Engineer: This antibody Fv covers a surface of strands and adjoining loop on a sporulation protein from Lachnotalea sp. AF33-28.

The target sequence: MIKGGAALFDAVQIYMNGNQSLYIENYKGLIHYTDQLIRIQAKKYKISVVGQELNIAAYTNEEMQITGFITDIRFEY

The starting binder: VH: QVQLKESGPGILQPSQTLSLTCSFSGFSVSPKLLQISWIRQPSGKGLEWLAHINFQDEKYYNPSLKSRLKISKDTSNNQVFLKITSVDTADTATYYCVQDTKPYWGQGTSVTVSS VL: DIVLTQSPGSLAVSLGQRATISCRASESVDDMGIDLLHWYQQKPGQPPKLLIYRASVRKSGIPDRFSGSGSRTDFTLTINPVEADDVATYYCQQDLNDIYTFGAGTKLEIK

Modelled complex:
């Protein structure tokens, strides 16, 4: 077992294309959804995606795509 | 384009159960992202939130009315329901369903509890 | 349960002047550095319309003569200059912890 590997294995993966498209993998669920604030539950923290005209363009058990004008991404333990 | 329409009994008597239906269409995202709130407004008075059902079927209620409220959804028919038990004249209002994303509001349905 | 207290209950303002509407929350509506306080406009016979979200951000299509300010428990909606189309009732609303409350409303009239 690799300690750093186990922590990374539990981590959410985020890929961004500029500030208008964001992909999230390895999350637990969706907490909040408006076109100004999307909040996602990870294993040990929450992620707040703040912006304007936010839209969940894809939402599966494995991955989520958020589009719109993203201004902030916040992590809360 | 998202459209919401409330339907209800129009008029009912005290002590009866008010049953409301929110029918929606034009949903561009997955039905599993459905979230709906119910809000009411007595004539000439303010807005009062009643209940919310989120995309994980978690239900939230106005604490002062919680014992009388039940929200539920039927995603296969694009409907959300609210029941209010033991109504009286204070429950006379326009009832709105709201999809919380933008938000999208229905036009409201009038309910009168007559003595 | 968070109570929102609006003042004044009604307000008469001359065209072209400033209108100021206050909303005070019984507890902070801050969640992770984000104030979950919103402003709605409602004209007679219509459902409410969102004007301002997160205390100070205008919804798309809302004129810049509408502005919001404040944080935590004390919030203000300002309309400057007031126009005839602004005759309406204004509500603040919070949605912290998925429990929603509205202020009692402020009626704006032209004098």
């Amino acid at each position: 077992m690799i300690k750093g590997g186990a922590a990374l294995f539990d981590a959410v993966q985020i890929y961004m294309n500029g500030n208008q498209s964001l992909y999230i993998e390895n999350y637990k669920g969706l907490i909040h959804y408006t076109d100004q604030l999307i909040r996602i539950q990870a294993k040990k923290y929450k992620i707040s995606v703040v912006g304007q005209e936010l839209n969940i363009a894809a939402y599966t058990n494995e991955e989520m795509q958020i589009t719109g004008f993203i201004t902030d991404i916040r992590f809360e333990y | 384009q998202v459209q919401l329409k409330e339907s209800g009994p129009g008029i009912l008597q005290p002590s009866q159960t008010l049953s409301l239906t929110c029918s929606f269409s034009g949903f561009s995202v997955s039905p599993k992202l459905l979230q709906i709130s119910w809000i009411r407004q007595p004539s000439g008075k303010g807005l009062e939130w009643l209940a919310h059902i989120n995309f994980q079927d978690e239900k939230y209620y106005n604490p002062s009315l919680k014992s009388r409220l039940k929200i539920s959804k039927d995603t296969s028919n694009n409907q959300v329901f609210l029941k209010i038990t033991s109504v009286d004249t204070a429950d006379t209002a326009t009832y709105y369903c709201v999809q919380d994303t933008k938000p999208y509001w229905g036009q409201g349905t009038s309910v009168t509890v007559s003595s | 349960d968070i109570v929102l207290t609006q003042s004044p209950g009604s307000l008469a303002v001359s065209l072209g002047q400033r209108a100021t509407i206050s909303c005070r929350a019984s507890e902070s509506v801050d969640d992770m550095g984000i104030d979950l306080l919103h402003w709605y406009q409602q004209k007679p016979g219509q459902p409410p319309k969102l004007l301002i979200y997160r205390a100070s951000v205008r919804k798309s299509g809302i004129p810049d003569r509408f502005s919001g300010s404040g944080s935590r428990t004390d919030f203000t909606l300002t309309i400057n200059p007031v126009e005839a189309d602004d005759v309406a009732t204004y509500y603040c609303q919070q949605d912290l912890n998925d429990i929603y409350t509205f202020g009692a409303g402020t009626k704006l009239e032209i004098k």

Analyst: Every structure and binding outcome here is a computer prediction, with nothing measured. Numbering runs sequentially along each chain, and each design is compared with the working design, the best so far.

Engineer: Say we put VL R54->S into the binder. Is the prediction a gain, a loss or no real change?

Analyst: A predicted loss. In CDR-L2, R54 hydrogen-bonds to the backbone of target Q36 and G51 and rests against V50. The mutant has no reliable pose, but serine is presumably too short to span those residues.

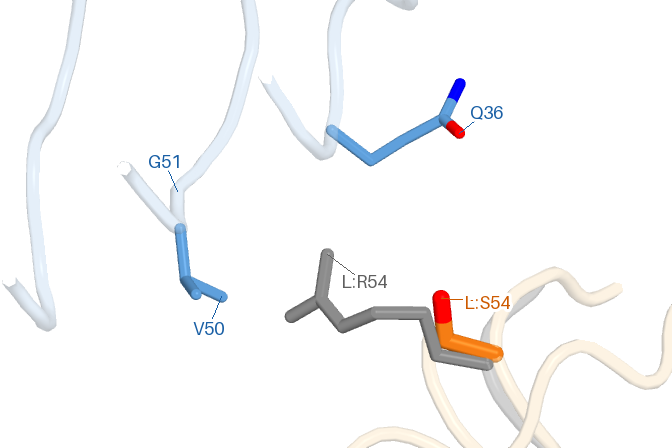
VL R54->S laid onto the earlier pose near target Q36, V50 and G51, with the old side chain gray, the new one orange and target residues blue. These views use one predicted model apiece and draw its polar contacts as dashes; only those that persist from model to model count as bonds in the text.

Engineer: What is the net effect of VL M32->D?

Analyst: A large predicted loss. M32, in CDR-L1, lies against target R39 and E76, and its backbone bonds to R74. The model cannot place the mutant confidently. In this version of the loop, an acid near target E76 may be a poor trade for methionine's packing.

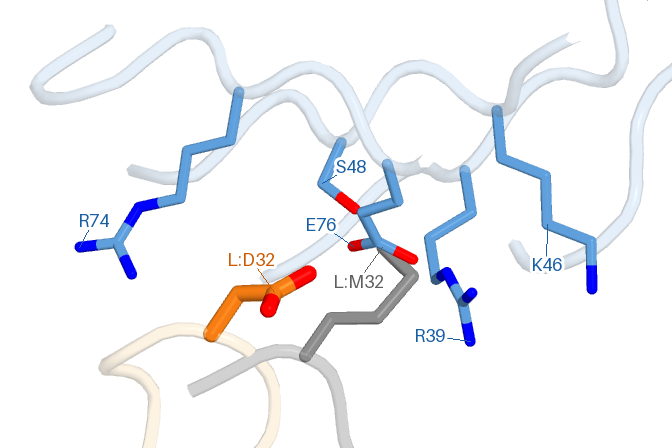
VL M32->D with target R39, K46, S48, R74 and E76.

Engineer: Does VL I34->Y make a better binder?

Analyst: No, it is predicted to be about the same. I34, also in CDR-L1, touches target R74. Tyrosine keeps that contact, reaches V50 and hydrogen-bonds to D72 and R74. However, VL R54 loses its bond to target G51, which may offset the additions. The isoleucine stays.

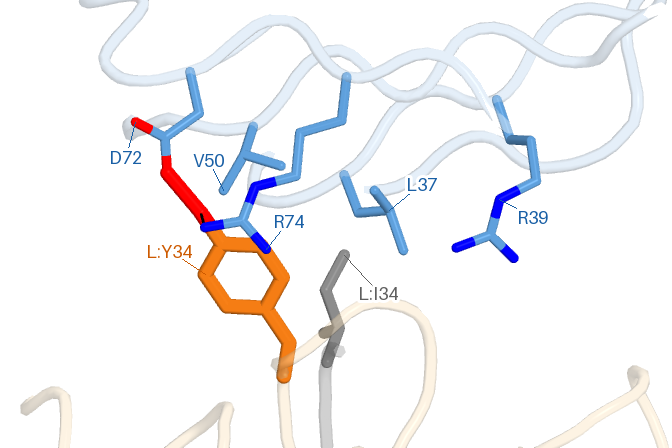
VL I34->Y with target L37, R39, V50, D72 and R74.

Engineer: Characterise the outcome of VL M32->Y.

Analyst: Essentially unchanged binding in the model. Tyrosine keeps the backbone bond to target R74 and the packing on E76, and trades the R39 contact for a hydrogen bond to the Y77 backbone. That looks like an even exchange, and it is not adopted.

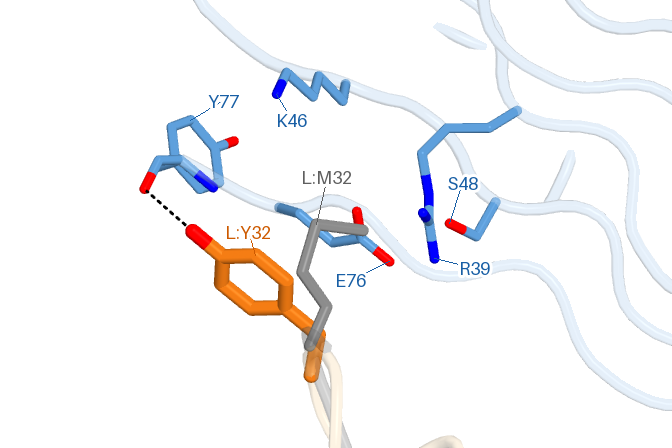
VL M32->Y with target R39, K46, S48, E76 and Y77.

Engineer: Does VH Q35->V tighten or loosen the modelled complex?

Analyst: It loosens it. Q35, in CDR-H1, hydrogen-bonds to the backbone of target Y33. No dependable pose emerges with valine, whose side chain cannot make that bond, so the missing amide is a plausible cause.

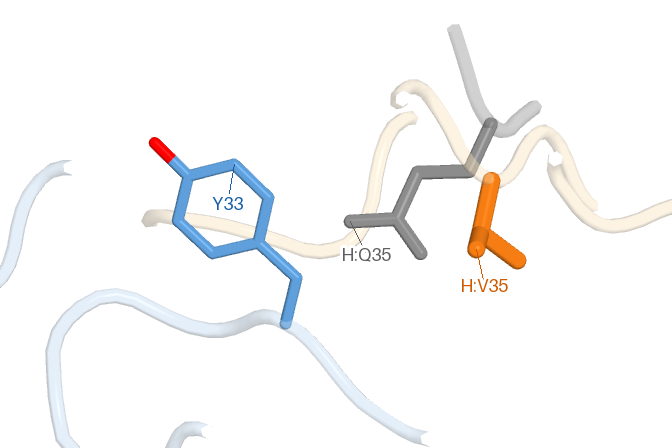
VH Q35->V with target Y33.

Engineer: What are VH F55->Y and Q56->V, with VL M32->L and I34->D, likely to do to binding?

Analyst: Sharply diminish it, the model predicts. In CDR-H2, F55 covers target L30, I31 and H32, while Q56 bonds to the L30 backbone. The VL mutations alter the contacts around target R39, R74 and E76. Both ends of the interface change and the pose is uncertain, so no single mutation can be blamed.

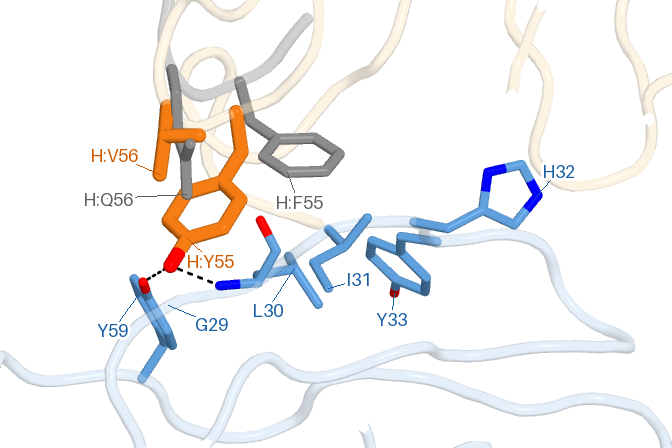
VH F55->Y and Q56->V with target L30, I31, H32 and nearby residues.

Engineer: Suppose we make VL K59->R. Gain, loss or no real change?

Analyst: A predicted gain. This CDR-L2 position forms a salt bridge with target D35 as either residue, and now VH K102 bridges to D35 too. Arginine's broad, charged end may engage the carboxylate in a way that suits both partners. This becomes the working design.

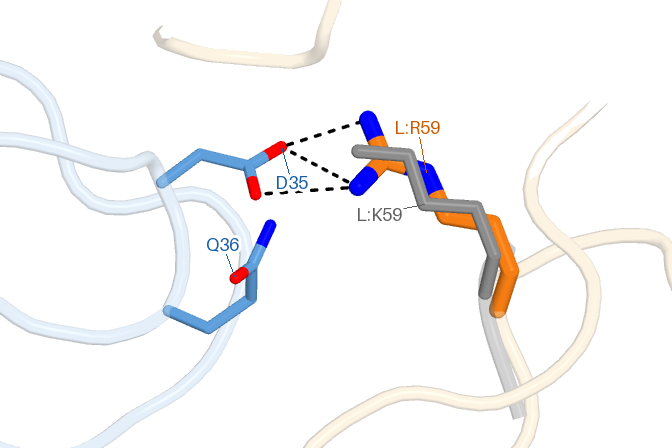
VL K59->R with target D35 and Q36.

Engineer: What is the net effect of VH F55->L with VL G33->P, R54->L and D98->S?

Analyst: A large net loss in predicted binding. VH L55 touches target L30 and Y33 but gives up I31 and H32. VL P33 leans on target R74 without glycine's backbone bond, and VL L54 moves to L37, abandoning V50 and the G51 bond. VL position 98 is peripheral either way. Despite new contacts from VH Q35 and Q56, VH L33 slips off target Y33. The lost backbone bonds may matter, but their effect is not isolated.

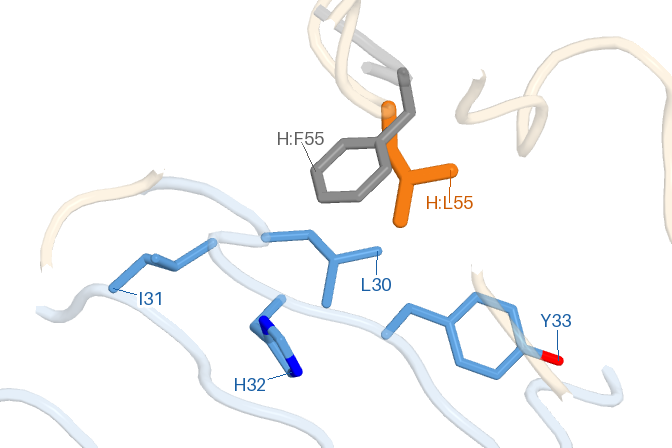
VH F55->L with target L30, I31, H32 and Y33.

Engineer: Do VH S28->D, F55->R and Q56->K, plus VL D31->T, make a better binder?

Analyst: No, a far worse one by prediction, with no trustworthy pose. VH S28 has no stable contact to lose. The CDR-H2 mutations put positive charge beside hydrophobic target L30 and I31, and VL T31 cannot keep aspartate's salt bridge to target R39. Either could contribute.

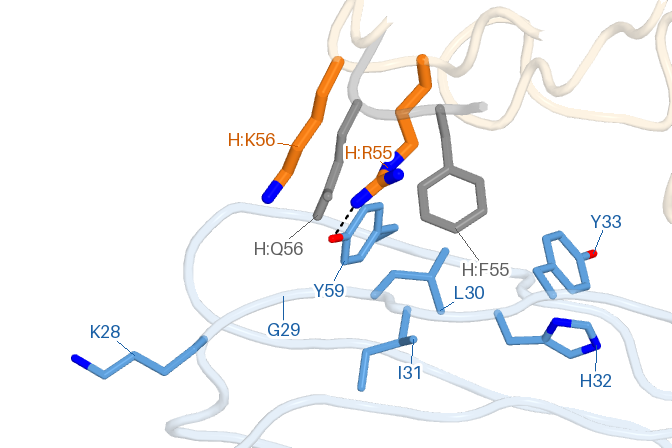
VH F55->R and Q56->K with target K28 through Y33 and Y59.

Engineer: How would you characterise VL Y53->S?

Analyst: Improved binding, as computed. This framework position touches target Q36 before and after. With serine, VL R54 gains packing and a hydrogen bond with Q36, and VL V57 reaches target Q52, though VH K102 loses its bridge to D35. The smaller residue may let CDR-L2 settle closer in this setting. It joins the working design.

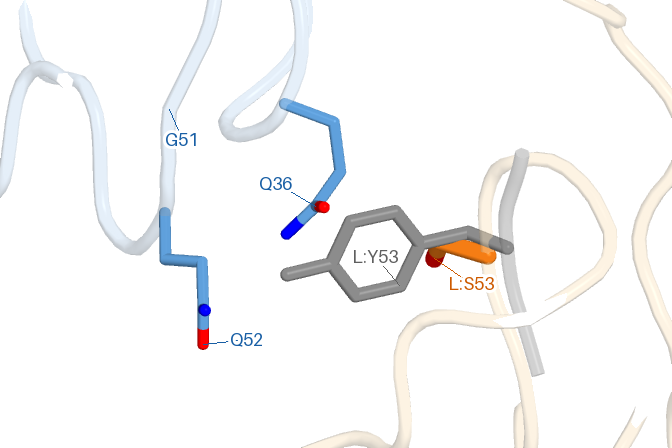
VL Y53->S with target Q36, G51 and Q52.

Engineer: Does VH K102->N, together with VL M32->D, I34->Y and L36->F, tighten or loosen the modelled complex?

Analyst: It tightens it, and all four carry forward. VL D32 forms salt bridges with target R39 and K46, despite staying near E76, and VL D31 also reaches K46. VL Y34 leaves target R74 to lie across L37, S48 and V50 and hydrogen-bond to E76. VL F36 meets target H32 and L37, where leucine only grazed L37. VH position 102 still just brushes target D35, while VH V29 gains contact with Y33. The backbone bonds to target R74 go, as does some packing on Q36.

Earlier, VL M32->D alone was strongly unfavorable and I34->Y alone was neutral. I infer that the combination reseats CDR-L1 so the acid can find positive partners, but no mutation earns the credit by itself.

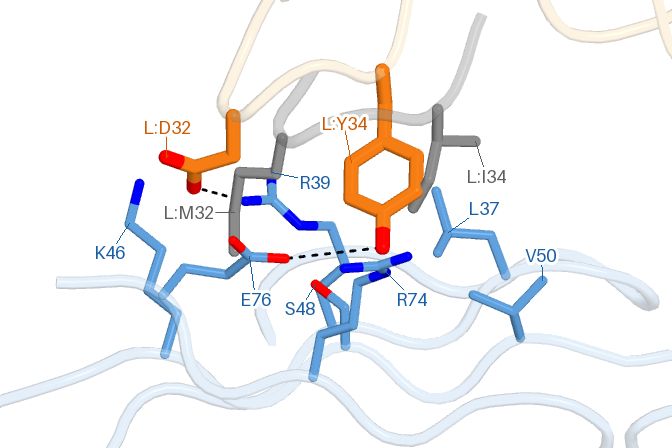
VL M32->D and I34->Y with target L37, R39, K46, S48, V50, R74 and E76.

Engineer: What should we expect from VH L33->Q and F55->Y with VL Y34->S and R59->I?

Analyst: Much weaker predicted binding, and no convincing pose. VH L33 normally nestles among target Y33, I56 and Y59, a hydrophobic patch that glutamine should suit less. VH F55 gains a hydroxyl, VL Y34 loses its ring, and isoleucine cannot replace the VL R59 salt bridge to target D35. Their separate costs are unknown.

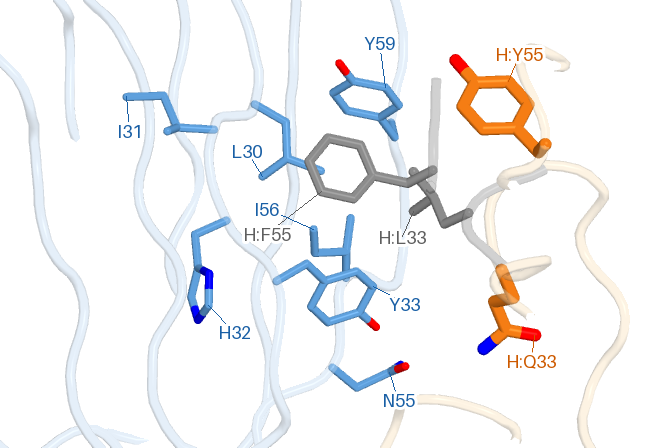
VH F55->Y and L33->Q laid onto the earlier pose near target L30 through Y33, N55, I56 and Y59.

Engineer: Take VH F55->R alone. Gain, loss or no real change?

Analyst: A predicted loss. Phenylalanine covers target L30 through Y33. Arginine hydrogen-bonds to the L30 and I31 backbone but packs only against L30, and VH T101 loses contact with target T34. Broad ring packing appears to be worth more here than those polar bonds.

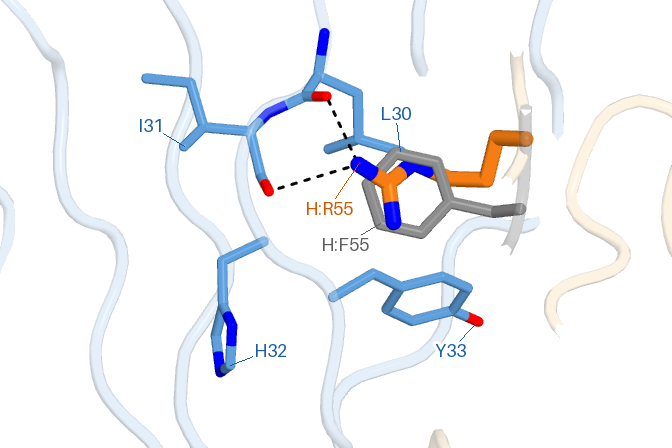
VH F55->R with target L30, I31, H32 and Y33.

Engineer: What is the net effect of restoring tyrosine with VL S53->Y?

Analyst: A net gain in predicted binding, so it enters the working design. Serine by now scarcely reaches target Q36, and tyrosine restores that packing. Since the opposite swap helped earlier, the preferred size here seems to depend on the surroundings, perhaps on how the remodelled CDR-L1 seats the chain.

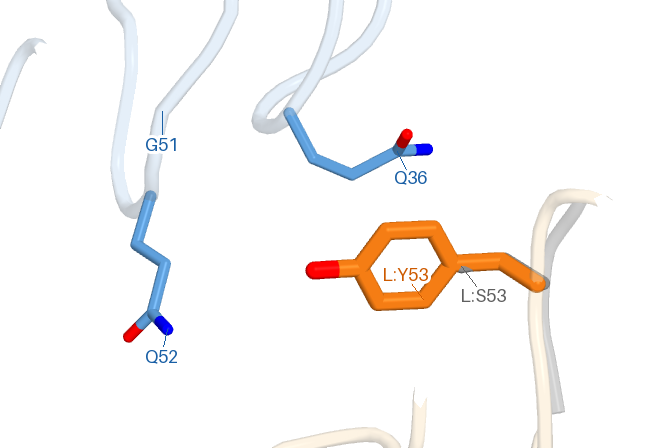
VL S53->Y with target Q36, G51 and Q52.

Engineer: Do VH Q56->H and N102->K, with VL Y53->W and R54->D, improve the binder?

Analyst: No, it is predicted to be far worse. VH H56 bonds to and rests on target L30, VH K102 packs against D35, and VL W53 covers T34 as well as Q36. But VL D54 has no lasting contact, where arginine bonded to target Q36 and lay against L37. VL Y34 also loses its bond to target E76. Losing R54 is a reasonable suspect, given the earlier serine result, though this design cannot prove it.

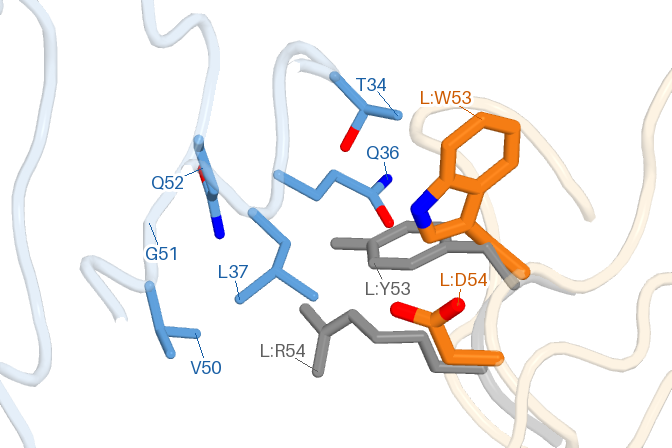
VL Y53->W and R54->D with target T34, Q36, L37, V50, G51 and Q52.

Engineer: Characterise the outcome of VH V29->I.

Analyst: Severely impaired binding in the prediction. V29, in CDR-H1, sits against target Y33, whereas isoleucine holds no consistent contact. VL R54 also loses a hydrogen bond to target Q36. The extra carbon may disturb the fit, but the contacts do not explain so large a drop.

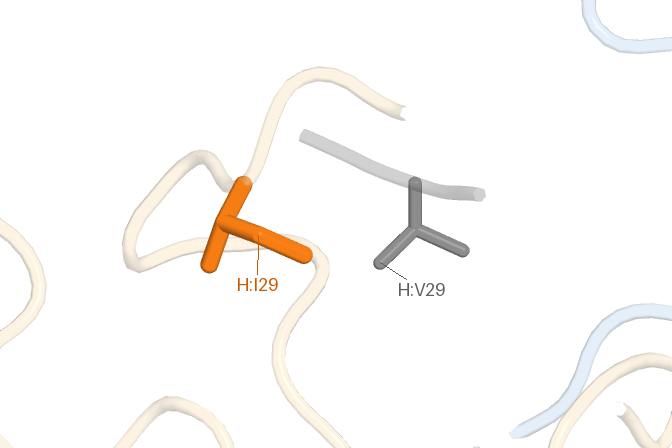
VH V29->I, with the old binder laid onto the new pose and no target residue close enough to draw.

Engineer: Which design comes out best overall?

Analyst: The one with VH K102->N and VL M32->D, I34->Y, L36->F and K59->R, with VL Y53 back as it began. It is predicted to bind far better than the start, with a confidently modelled interface.

Its sequence: VH: QVQLKESGPGILQPSQTLSLTCSFSGFSVSPKLLQISWIRQPSGKGLEWLAHINFQDEKYYNPSLKSRLKISKDTSNNQVFLKITSVDTADTATYYCVQDTNPYWGQGTSVTVSS VL: DIVLTQSPGSLAVSLGQRATISCRASESVDDDGYDFLHWYQQKPGQPPKLLIYRASVRRSGIPDRFSGSGSRTDFTLTINPVEADDVATYYCQQDLNDIYTFGAGTKLEIK

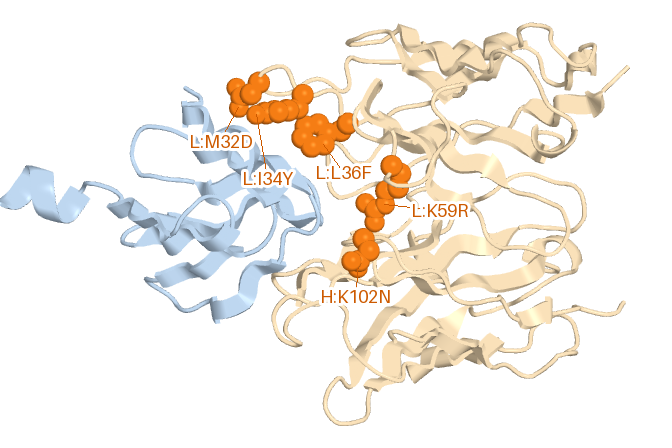
The whole final complex, with the target pale blue, the binder pale orange and side chains that differ from the start as orange spheres.

Engineer: So what does this target want from a binder?

Analyst: The predictions favor nonpolar packing around target L30 through Y33, I56 and Y59, supplied by VH V29, L33 and F55. They also favor hydrogen bonds to the target backbone, from the VH Q35 amide to Y33 and from the VH T101 backbone to D35.

On VL, they favor arginine at 59 for target D35 and at 54 for Q36, with Y53 alongside in the final setting. In CDR-L1, acids at 31 and 32 pair with target R39 and K46, while aromatics at 34 and 36 cover H32, L37, S48 and V50.

They disfavor shortening VL R54, replacing VH Q35 with valine, putting arginine at VH 55 or enlarging VH V29 to isoleucine. They also disfavor VL D32 on its own: it appears in an improved design only alongside its companion mutations.